The starting design is a 94-residue helical minibinder, and its target is a DUF3052 family protein.

Target sequence: MTVARKMQIPDASTVVVLGAPADVDLEISGDCVVVSDPADAAQARAVVSFLVRAADLDDVAGPAISAAREDRLAWIAYPKARQLGTDLNRDVLAGLVEIRGARPVRSVSINGVWSALRFRPL

Starting design: MSEGERKAEEFERLLARDEPILIKHLVSKGIFKKYAKGNEELIRRLARAVVEYVKRTGDRDLEQLFKLELRRYAEDDPEAGRRLLREFERLLRQ

Modelled complex:
């Protein structure tokens, strides 16, 4: 199963991917429109934000949190323990997003460096 | 000293050293269920420490995270949780 399939990203969709490292392949279907401009996130079927540090949450993951609150497909990817100098883990990320109006509903591993949480409305 | 009291002292030390992300980890892991269940006085001690820190620093995320944990505590003990949440909000407004 591809990463995009594990992340429930439907075929033939507009997907906004924010902050993804160049070496990360989400295996998104070729019939999707994948864009990286946060201005496009309000119209996207899916938003995926890559976040390394808690301090950057609002800037980097704000579009994903907005999508989650509107019950569009929303993921926040974060580094696994001790990767990339992260100060995040599942618990703190979930808490910080929950106080912003969305709750975690699914977890996936993207690769050896990144995990992701899916969020929906409270 | 009990394990709950040892954890409260650790919590207070981290706040005094301005270690907000470590505090947010502890709160998000449900410190109340593990170390302070049934010990309302201990939770009040933690609440006073958080209020003092939030007033000093303006850390609204920690304020909201602690409030969320009090709401989760209220799921297990609604009367105690409601008292604690009212007190926390009262202390913040002072």
């Amino acid at each position: 199963m591809t990463v995009a399939r594990k992340m429930q990203i439907p075929d033939a969709s507009t997907v906004v991917v924010l902050g993804a490292p160049a070496d990360v392949d989400l295996e998104i279907s070729g019939d999707c429109v994948v864009v990286s401009d946060p201005a496009d996130a309000a119209q996207a079927r899916a938003v995926v934000s890559f976040l390394v540090r808690a301090a950057d949450l609002d800037d980097v993951a704000g579009p994903a949190i907005s999508a989650a609150r509107e019950d569009r497909l929303a993921w926040i990817a974060y580094p696994k323990a001790r990767q990339l100098g992260t100060d995040l883990n599942r618990d703190v990320l979930a808490g910080l997003v929950e106080i912003r109006g969305a709750r975690p509903v699914r977890s996936v591993s993207i690769n050896g460096v990144w995990s992701a949480l899916r969020f929906r409305p409270l | 000293m009990s394990e709950g009291e040892r954890k409260a002292e650790e919590f207070e030390r981290l706040l005094a050293r301005d270690e907000p992300i470590l505090i947010k980890h502890l709160v998000s892991k449900g410190i109340f269920k593990k170390y302070a269940k049934g010990n309302e006085e201990l939770i009040r001690r933690l609440a006073r420490a958080v209020v003092e820190y939030v007033k000093r620093t303006g850390d609204r995320d920690l304020e909201q995270l602690f409030k969320l944990e009090l709401r989760r505590y209220a799921e297990d003990d609604p009367e105690a949780g409601r008292r604690l949440l009212r007190e926390f909000e009262r202390l913040l407004r002072q």

Every structure here is a model, and every effect on binding is a computational judgment of the modelled interface, with nothing measured.

The binder rests its second and fourth helices against a target helix and the loop before it. From helix 2, Ile21 touches the target's Asp87, His25 hydrogen-bonds to that residue's backbone and leans on target Val92, and Ser28 and Lys29 meet target Asp91. From helix 4, Asp61, Gln64, Leu65 and Leu68 cover a patch formed by the target's Gly95, Leu96, Glu98 and Ile99. Salt bridges join binder Asp61 to target Arg100 and binder Arg72 to target Glu98. All mutations below are in the binder.

## Step 1: Asp61 and Leu68

Q: True or false: mutating aspartate 61 to serine and leucine 68 to asparagine is predicted to improve on the starting design.

A: False, it does far worse. Asp61 normally pairs with target Arg100, and Leu68 rests against target Glu98, but this variant cannot be placed reliably. Losing a charge and a hydrophobic side chain could both matter.

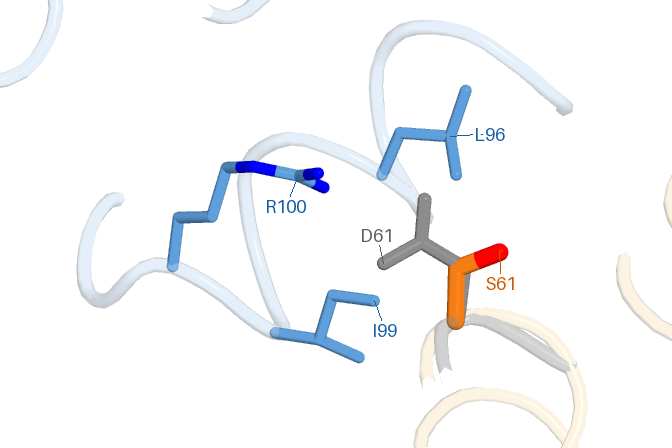
Aspartate 61 to serine, overlaid on the earlier pose, with the old side chain gray, the new one orange, and target Leu96, Ile99 and Arg100 blue. The close-ups each come from a single predicted structure, whose polar contacts are dashed; the text counts only contacts that most of the models share.

## Step 2: Leu65

Q: If we change leucine 65 to isoleucine, does predicted binding get stronger?

A: No, it weakens sharply. Leu65 lies over target Gly95 and Ile99, whereas the variant has no dependable pose. Glycine lets a neighbour come close to the target backbone, so the fit probably depends on side-chain shape.

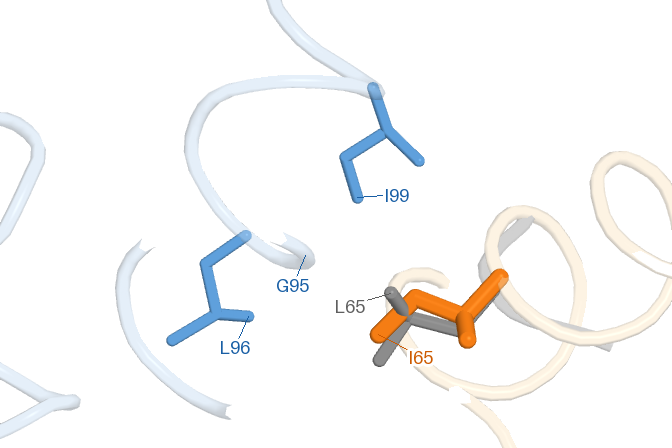
Leucine 65 to isoleucine, beside target Gly95, Leu96 and Ile99.

## Step 3: His25

Q: Does mutating histidine 25 to tyrosine hurt modelled binding?

A: Yes, badly. His25 hydrogen-bonds to the backbone of target Asp87, and with tyrosine the binder's position becomes uncertain. The larger ring may be hard to accommodate among its present neighbours.

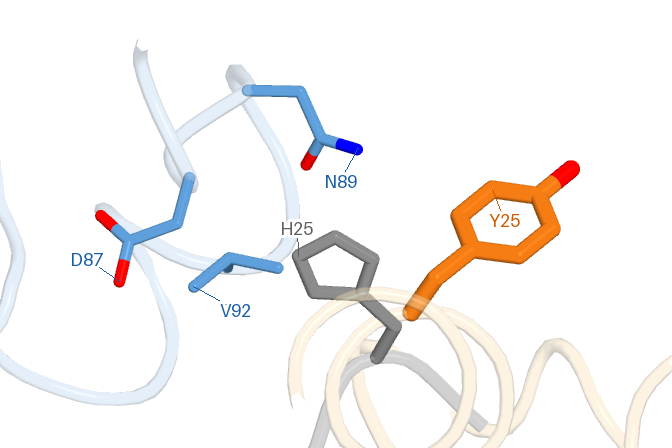
Histidine 25 to tyrosine, near target Asp87, Asn89 and Val92.

## Step 4: Lys24 and Gln64

Q: True or false: changing lysine 24 to tyrosine and glutamine 64 to tryptophan is expected to loosen binding.

A: True, by a wide margin. Lys24 only grazes target Val92, and Gln64 touches target Ile99. The variant finds no convincing placement, perhaps because one or both aromatic rings crowd the interface.

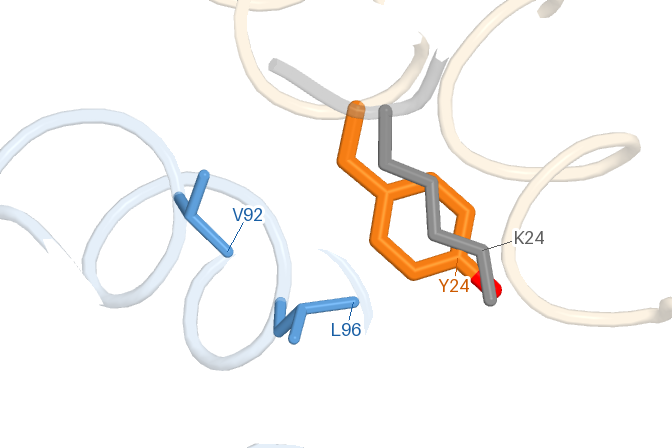
Lysine 24 to tyrosine, with target Val92 and Leu96.

## Step 5: Glu69

Q: True or false: mutating glutamate 69 to glutamine would beat the running best in predicted binding.

A: False, the two roughly tie. Neither side chain holds a lasting contact with the target. Binder His25 gains a contact with target Asp91, to no evident benefit, and the mutation is not kept.

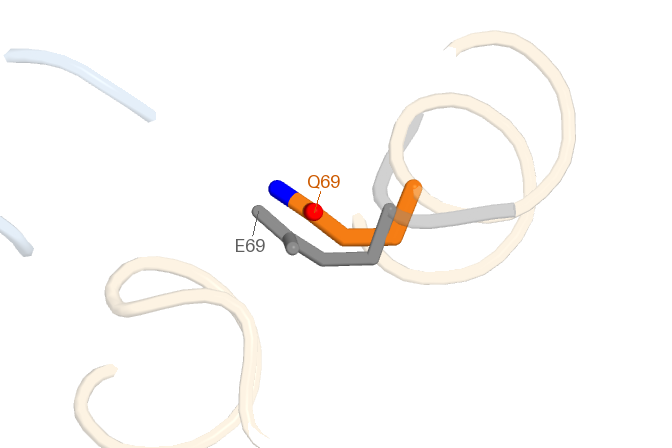
Glutamate 69 to glutamine, with no target residue close enough to draw.

## Step 6: Leu22

Q: Would changing leucine 22 to tyrosine strengthen computed binding?

A: No, it weakens greatly. Neither residue engages the target, and binder His25 again picks up target Asp91, so the contacts do not explain the loss. Tyrosine might disturb how helix 2 sits within the binder.

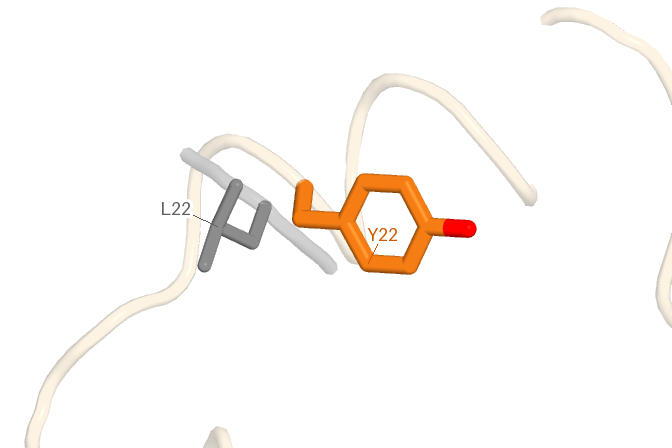
Leucine 22 to tyrosine, with no target residue nearby.

## Step 7: Ser28 and Leu68

Q: Does predicted binding suffer if we mutate serine 28 to asparagine and leucine 68 to histidine?

A: Yes, severely. Ser28 meets target Asp91 and Leu68 meets target Glu98, but the variant's pose is too uncertain to read. Losing the leucine is a plausible cause, though the two effects cannot be separated.

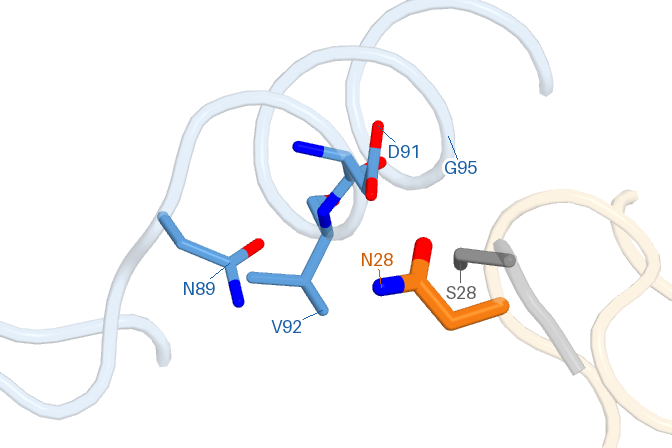
Serine 28 to asparagine, overlaid on the earlier pose beside target Asn89, Asp91, Val92 and Gly95.

## Step 8: Leu65

Q: True or false: mutating leucine 65 to phenylalanine gives weaker modelled binding than the running best.

A: True, much weaker. Leucine's seat on target Gly95 and Ile99 gives way to an unsettled complex. Since isoleucine also fares poorly, hydrophobicity alone seems insufficient here.

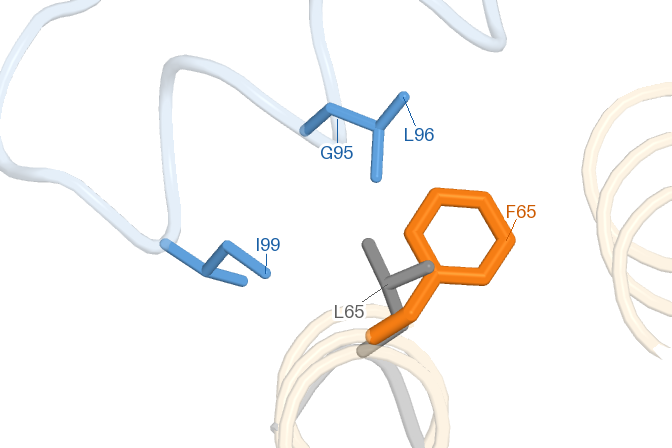
Leucine 65 to phenylalanine, facing target Gly95, Leu96 and Ile99.

## Step 9: Leu68

Q: True or false: leucine 68 to asparagine, on its own, is predicted to outperform the running best.

A: False, it falls far behind, with no trustworthy pose. Leucine probably covers the hydrocarbon stretch of target Glu98 in a way that polar asparagine cannot. This mutation suffices for a large loss, so step 1 tells us little about Asp61.

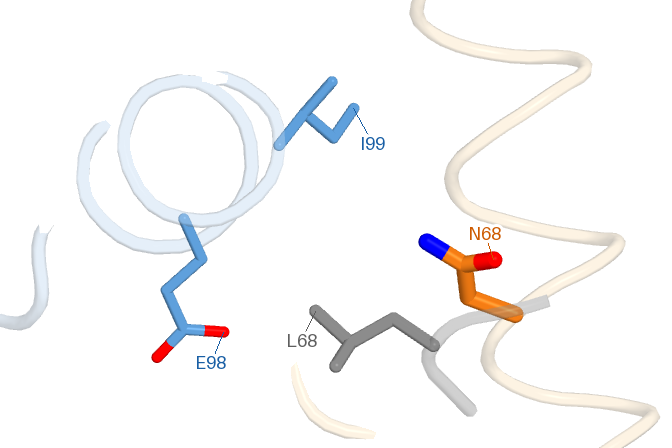
Leucine 68 to asparagine, beside target Glu98 and Ile99.

## Step 10: His25 and Lys29

Q: If we mutate histidine 25 to tyrosine and lysine 29 to valine, does predicted binding get stronger?

A: Yes, and this variant becomes the running best. Where histidine meets target Asp87 and Val92, Tyr25 lies against Asn89 and Asp91. Val29 keeps lysine's contact with target Asp91, while binder Ser28 loses its own.

Recall that tyrosine alone does far worse in step 3. The shorter, uncharged valine may give the ring room to settle one helical turn away. Valine is not tested alone, so we cannot say how much the tyrosine adds.

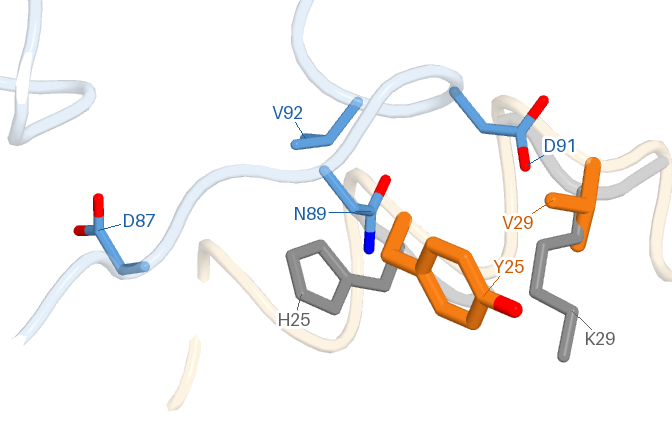
Histidine 25 to tyrosine and lysine 29 to valine, with target Asp87, Asn89, Asp91 and Val92.

## Step 11: Ser28

Q: Does mutating serine 28 to lysine hurt computed binding?

A: No, it helps greatly, and Lys28 joins Tyr25 and Val29 in the running best. Serine only brushes the target, whereas lysine lies along its Asp91 and Gly95 and forms a salt bridge with its Glu98. Length and positive charge both appear to suit this acidic surface.

Elsewhere, binder Ile21 gains target Val92 and binder Lys24 gains target Leu96. Binder Glu69 also comes close to target Glu98, a possible repulsion that the gains seem to outweigh.

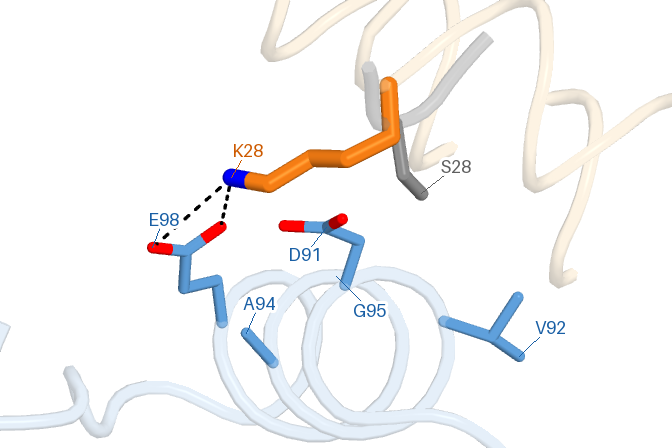
Serine 28 to lysine, among target Asp91, Val92, Ala94, Gly95 and Glu98.

## Step 12: Arg13

Q: True or false: changing arginine 13 to glutamate is expected to loosen binding.

A: True, drastically. Arg13, in helix 1, has no regular target partner, yet the variant cannot be positioned with confidence. Contacts offer no explanation, although reversing a charge might unsettle the binder itself.

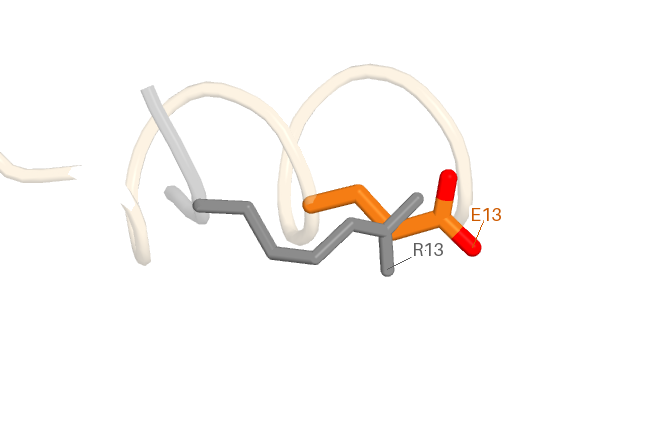
Arginine 13 to glutamate, overlaid on the earlier pose, with no target residue nearby.

## Step 13: Met1

Q: True or false: mutating methionine 1 to serine would surpass the running best in modelled binding.

A: False, it does far worse. Neither terminal residue stays in touch with the target. However, binder Tyr25 loses target Asn89 and Val92, and binder Lys24 shifts from target Leu96 to Val92. This suggests an indirect effect, by an unclear route.

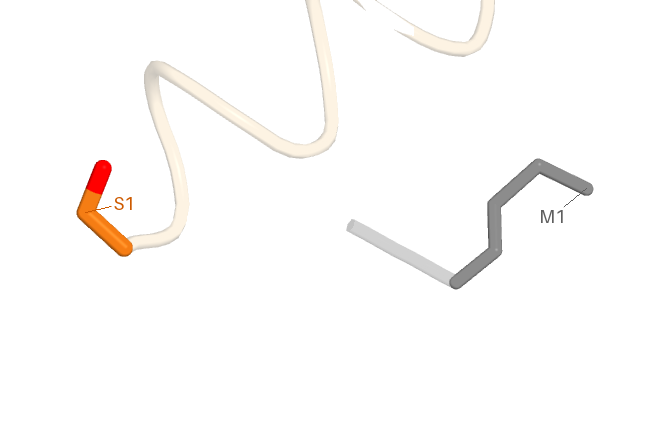
Methionine 1 to serine, with the old binder overlaid on the new pose and no target residue nearby.

## Step 14: Asp61 and Leu68

Q: Would changing aspartate 61 to asparagine and leucine 68 to isoleucine strengthen predicted binding?

A: No, it weakens sharply, and no reliable pose emerges. Asparagine removes the charge that pairs with target Arg100, while isoleucine reshapes a side chain now touching target Glu98 and Ile99. Either could be responsible.

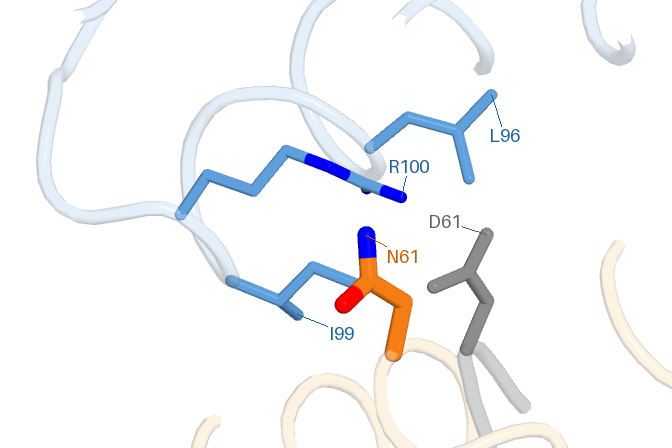
Aspartate 61 to asparagine, overlaid on the earlier pose beside target Leu96, Ile99 and Arg100.

## Step 15: Gln64

Q: Does mutating glutamine 64 to lysine harm modelled binding?

A: No, it is essentially unchanged, and the running best stands. Both side chains touch target Ile99, probably through their methylene groups. Binder Lys24 loses target Leu96 at little apparent cost.

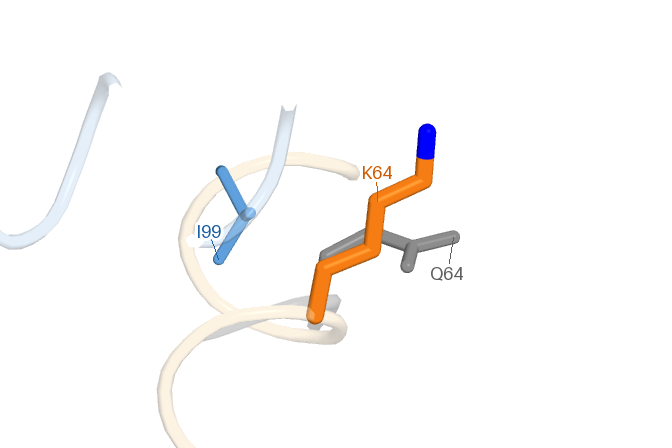
Glutamine 64 to lysine, next to target Ile99.

## Step 16: Ser2

Q: True or false: changing serine 2 to aspartate makes computed binding less tight.

A: False, it is roughly equal. This position in the opening loop has no persistent target contact before or after, and serine stays.

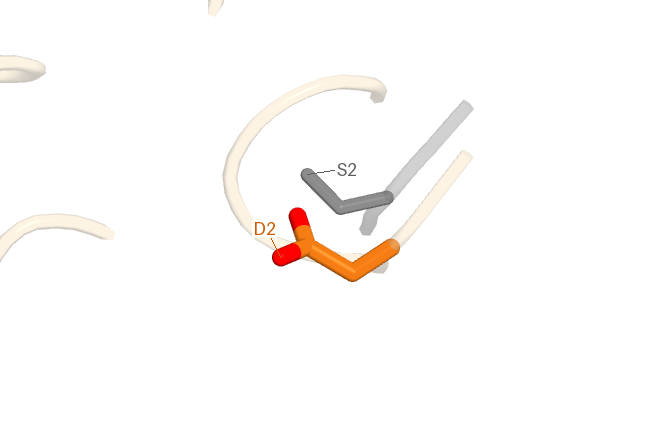
Serine 2 to aspartate, with no target residue in range.

## Step 17: Leu65 and Leu68

Q: True or false: mutating leucine 65 to phenylalanine and leucine 68 to glutamate is predicted to beat the running best.

A: False, it does far worse. The leucines cover target Gly95, Glu98 and Ile99, and without them the pose is uncertain. Phenylalanine is already costly in step 8, and glutamate may add repulsion from target Glu98.

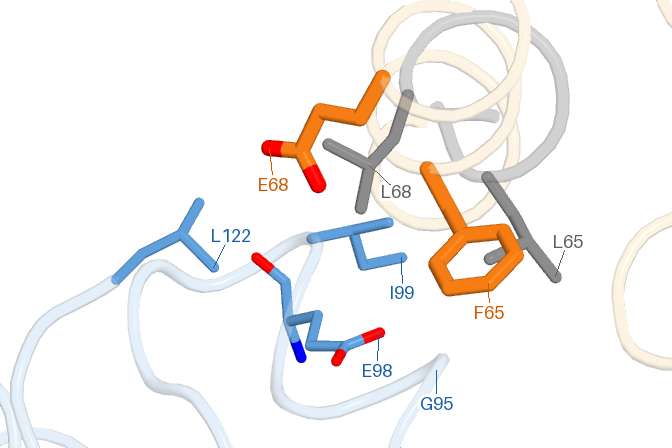
Leucine 65 to phenylalanine and leucine 68 to glutamate, overlaid on the earlier pose with target Gly95, Glu98, Ile99 and Leu122.

## Step 18: Glu19 and Ala36

Q: If we change glutamate 19 to alanine and alanine 36 to glycine, is binding expected to get stronger?

A: No, it is predicted to weaken greatly. Both positions lie in loops, without lasting target contacts in either design. Binder Lys24 loses target Leu96, but that also happens harmlessly in step 15, so the contacts leave this result unexplained.

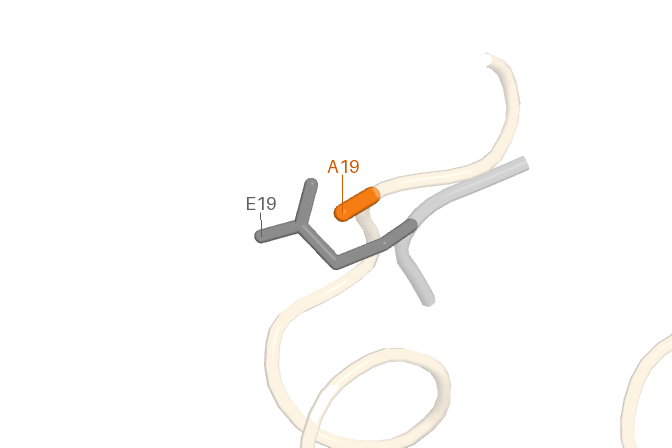
Glutamate 19 to alanine, with no target residue close by.

## What the predictions favor

The overall best design comes from step 11 and carries histidine 25 to tyrosine, serine 28 to lysine and lysine 29 to valine. Its interface is confidently modelled, and its predicted binding is far better than the starting design's.

Final design: MSEGERKAEEFERLLARDEPILIKYLVKVGIFKKYAKGNEELIRRLARAVVEYVKRTGDRDLEQLFKLELRRYAEDDPEAGRRLLREFERLLRQ

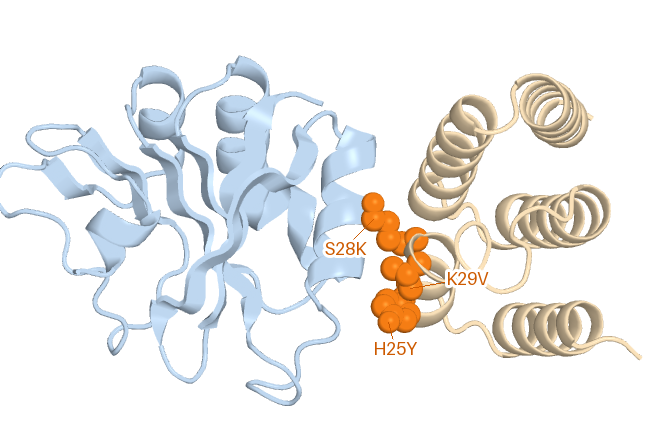
The whole final complex, with the target pale blue, the binder pale orange and the mutated side chains as orange spheres.

On binder helix 2, the predictions favor a long, positive side chain at position 28, running past target Asp91 and Gly95 to reach Glu98. They favor Tyr25 together with a compact Val29 around target Asn89 and Asp91, but not tyrosine while Lys29 remains.

On binder helix 4, they favor leucines at 65 and 68 over target Gly95, Glu98 and Ile99, while position 64 accepts glutamine or lysine. The best design also keeps salt bridges from binder Asp61 to target Arg100 and from binder Arg72 to target Glu98, though neither is tested in isolation.

The predictions argue against isoleucine or phenylalanine at binder position 65, a small polar residue at 68, and aromatic rings at 24 and 64 together. They also advise care away from the interface, where replacing Met1, Arg13 or Leu22 can carry a large computed cost.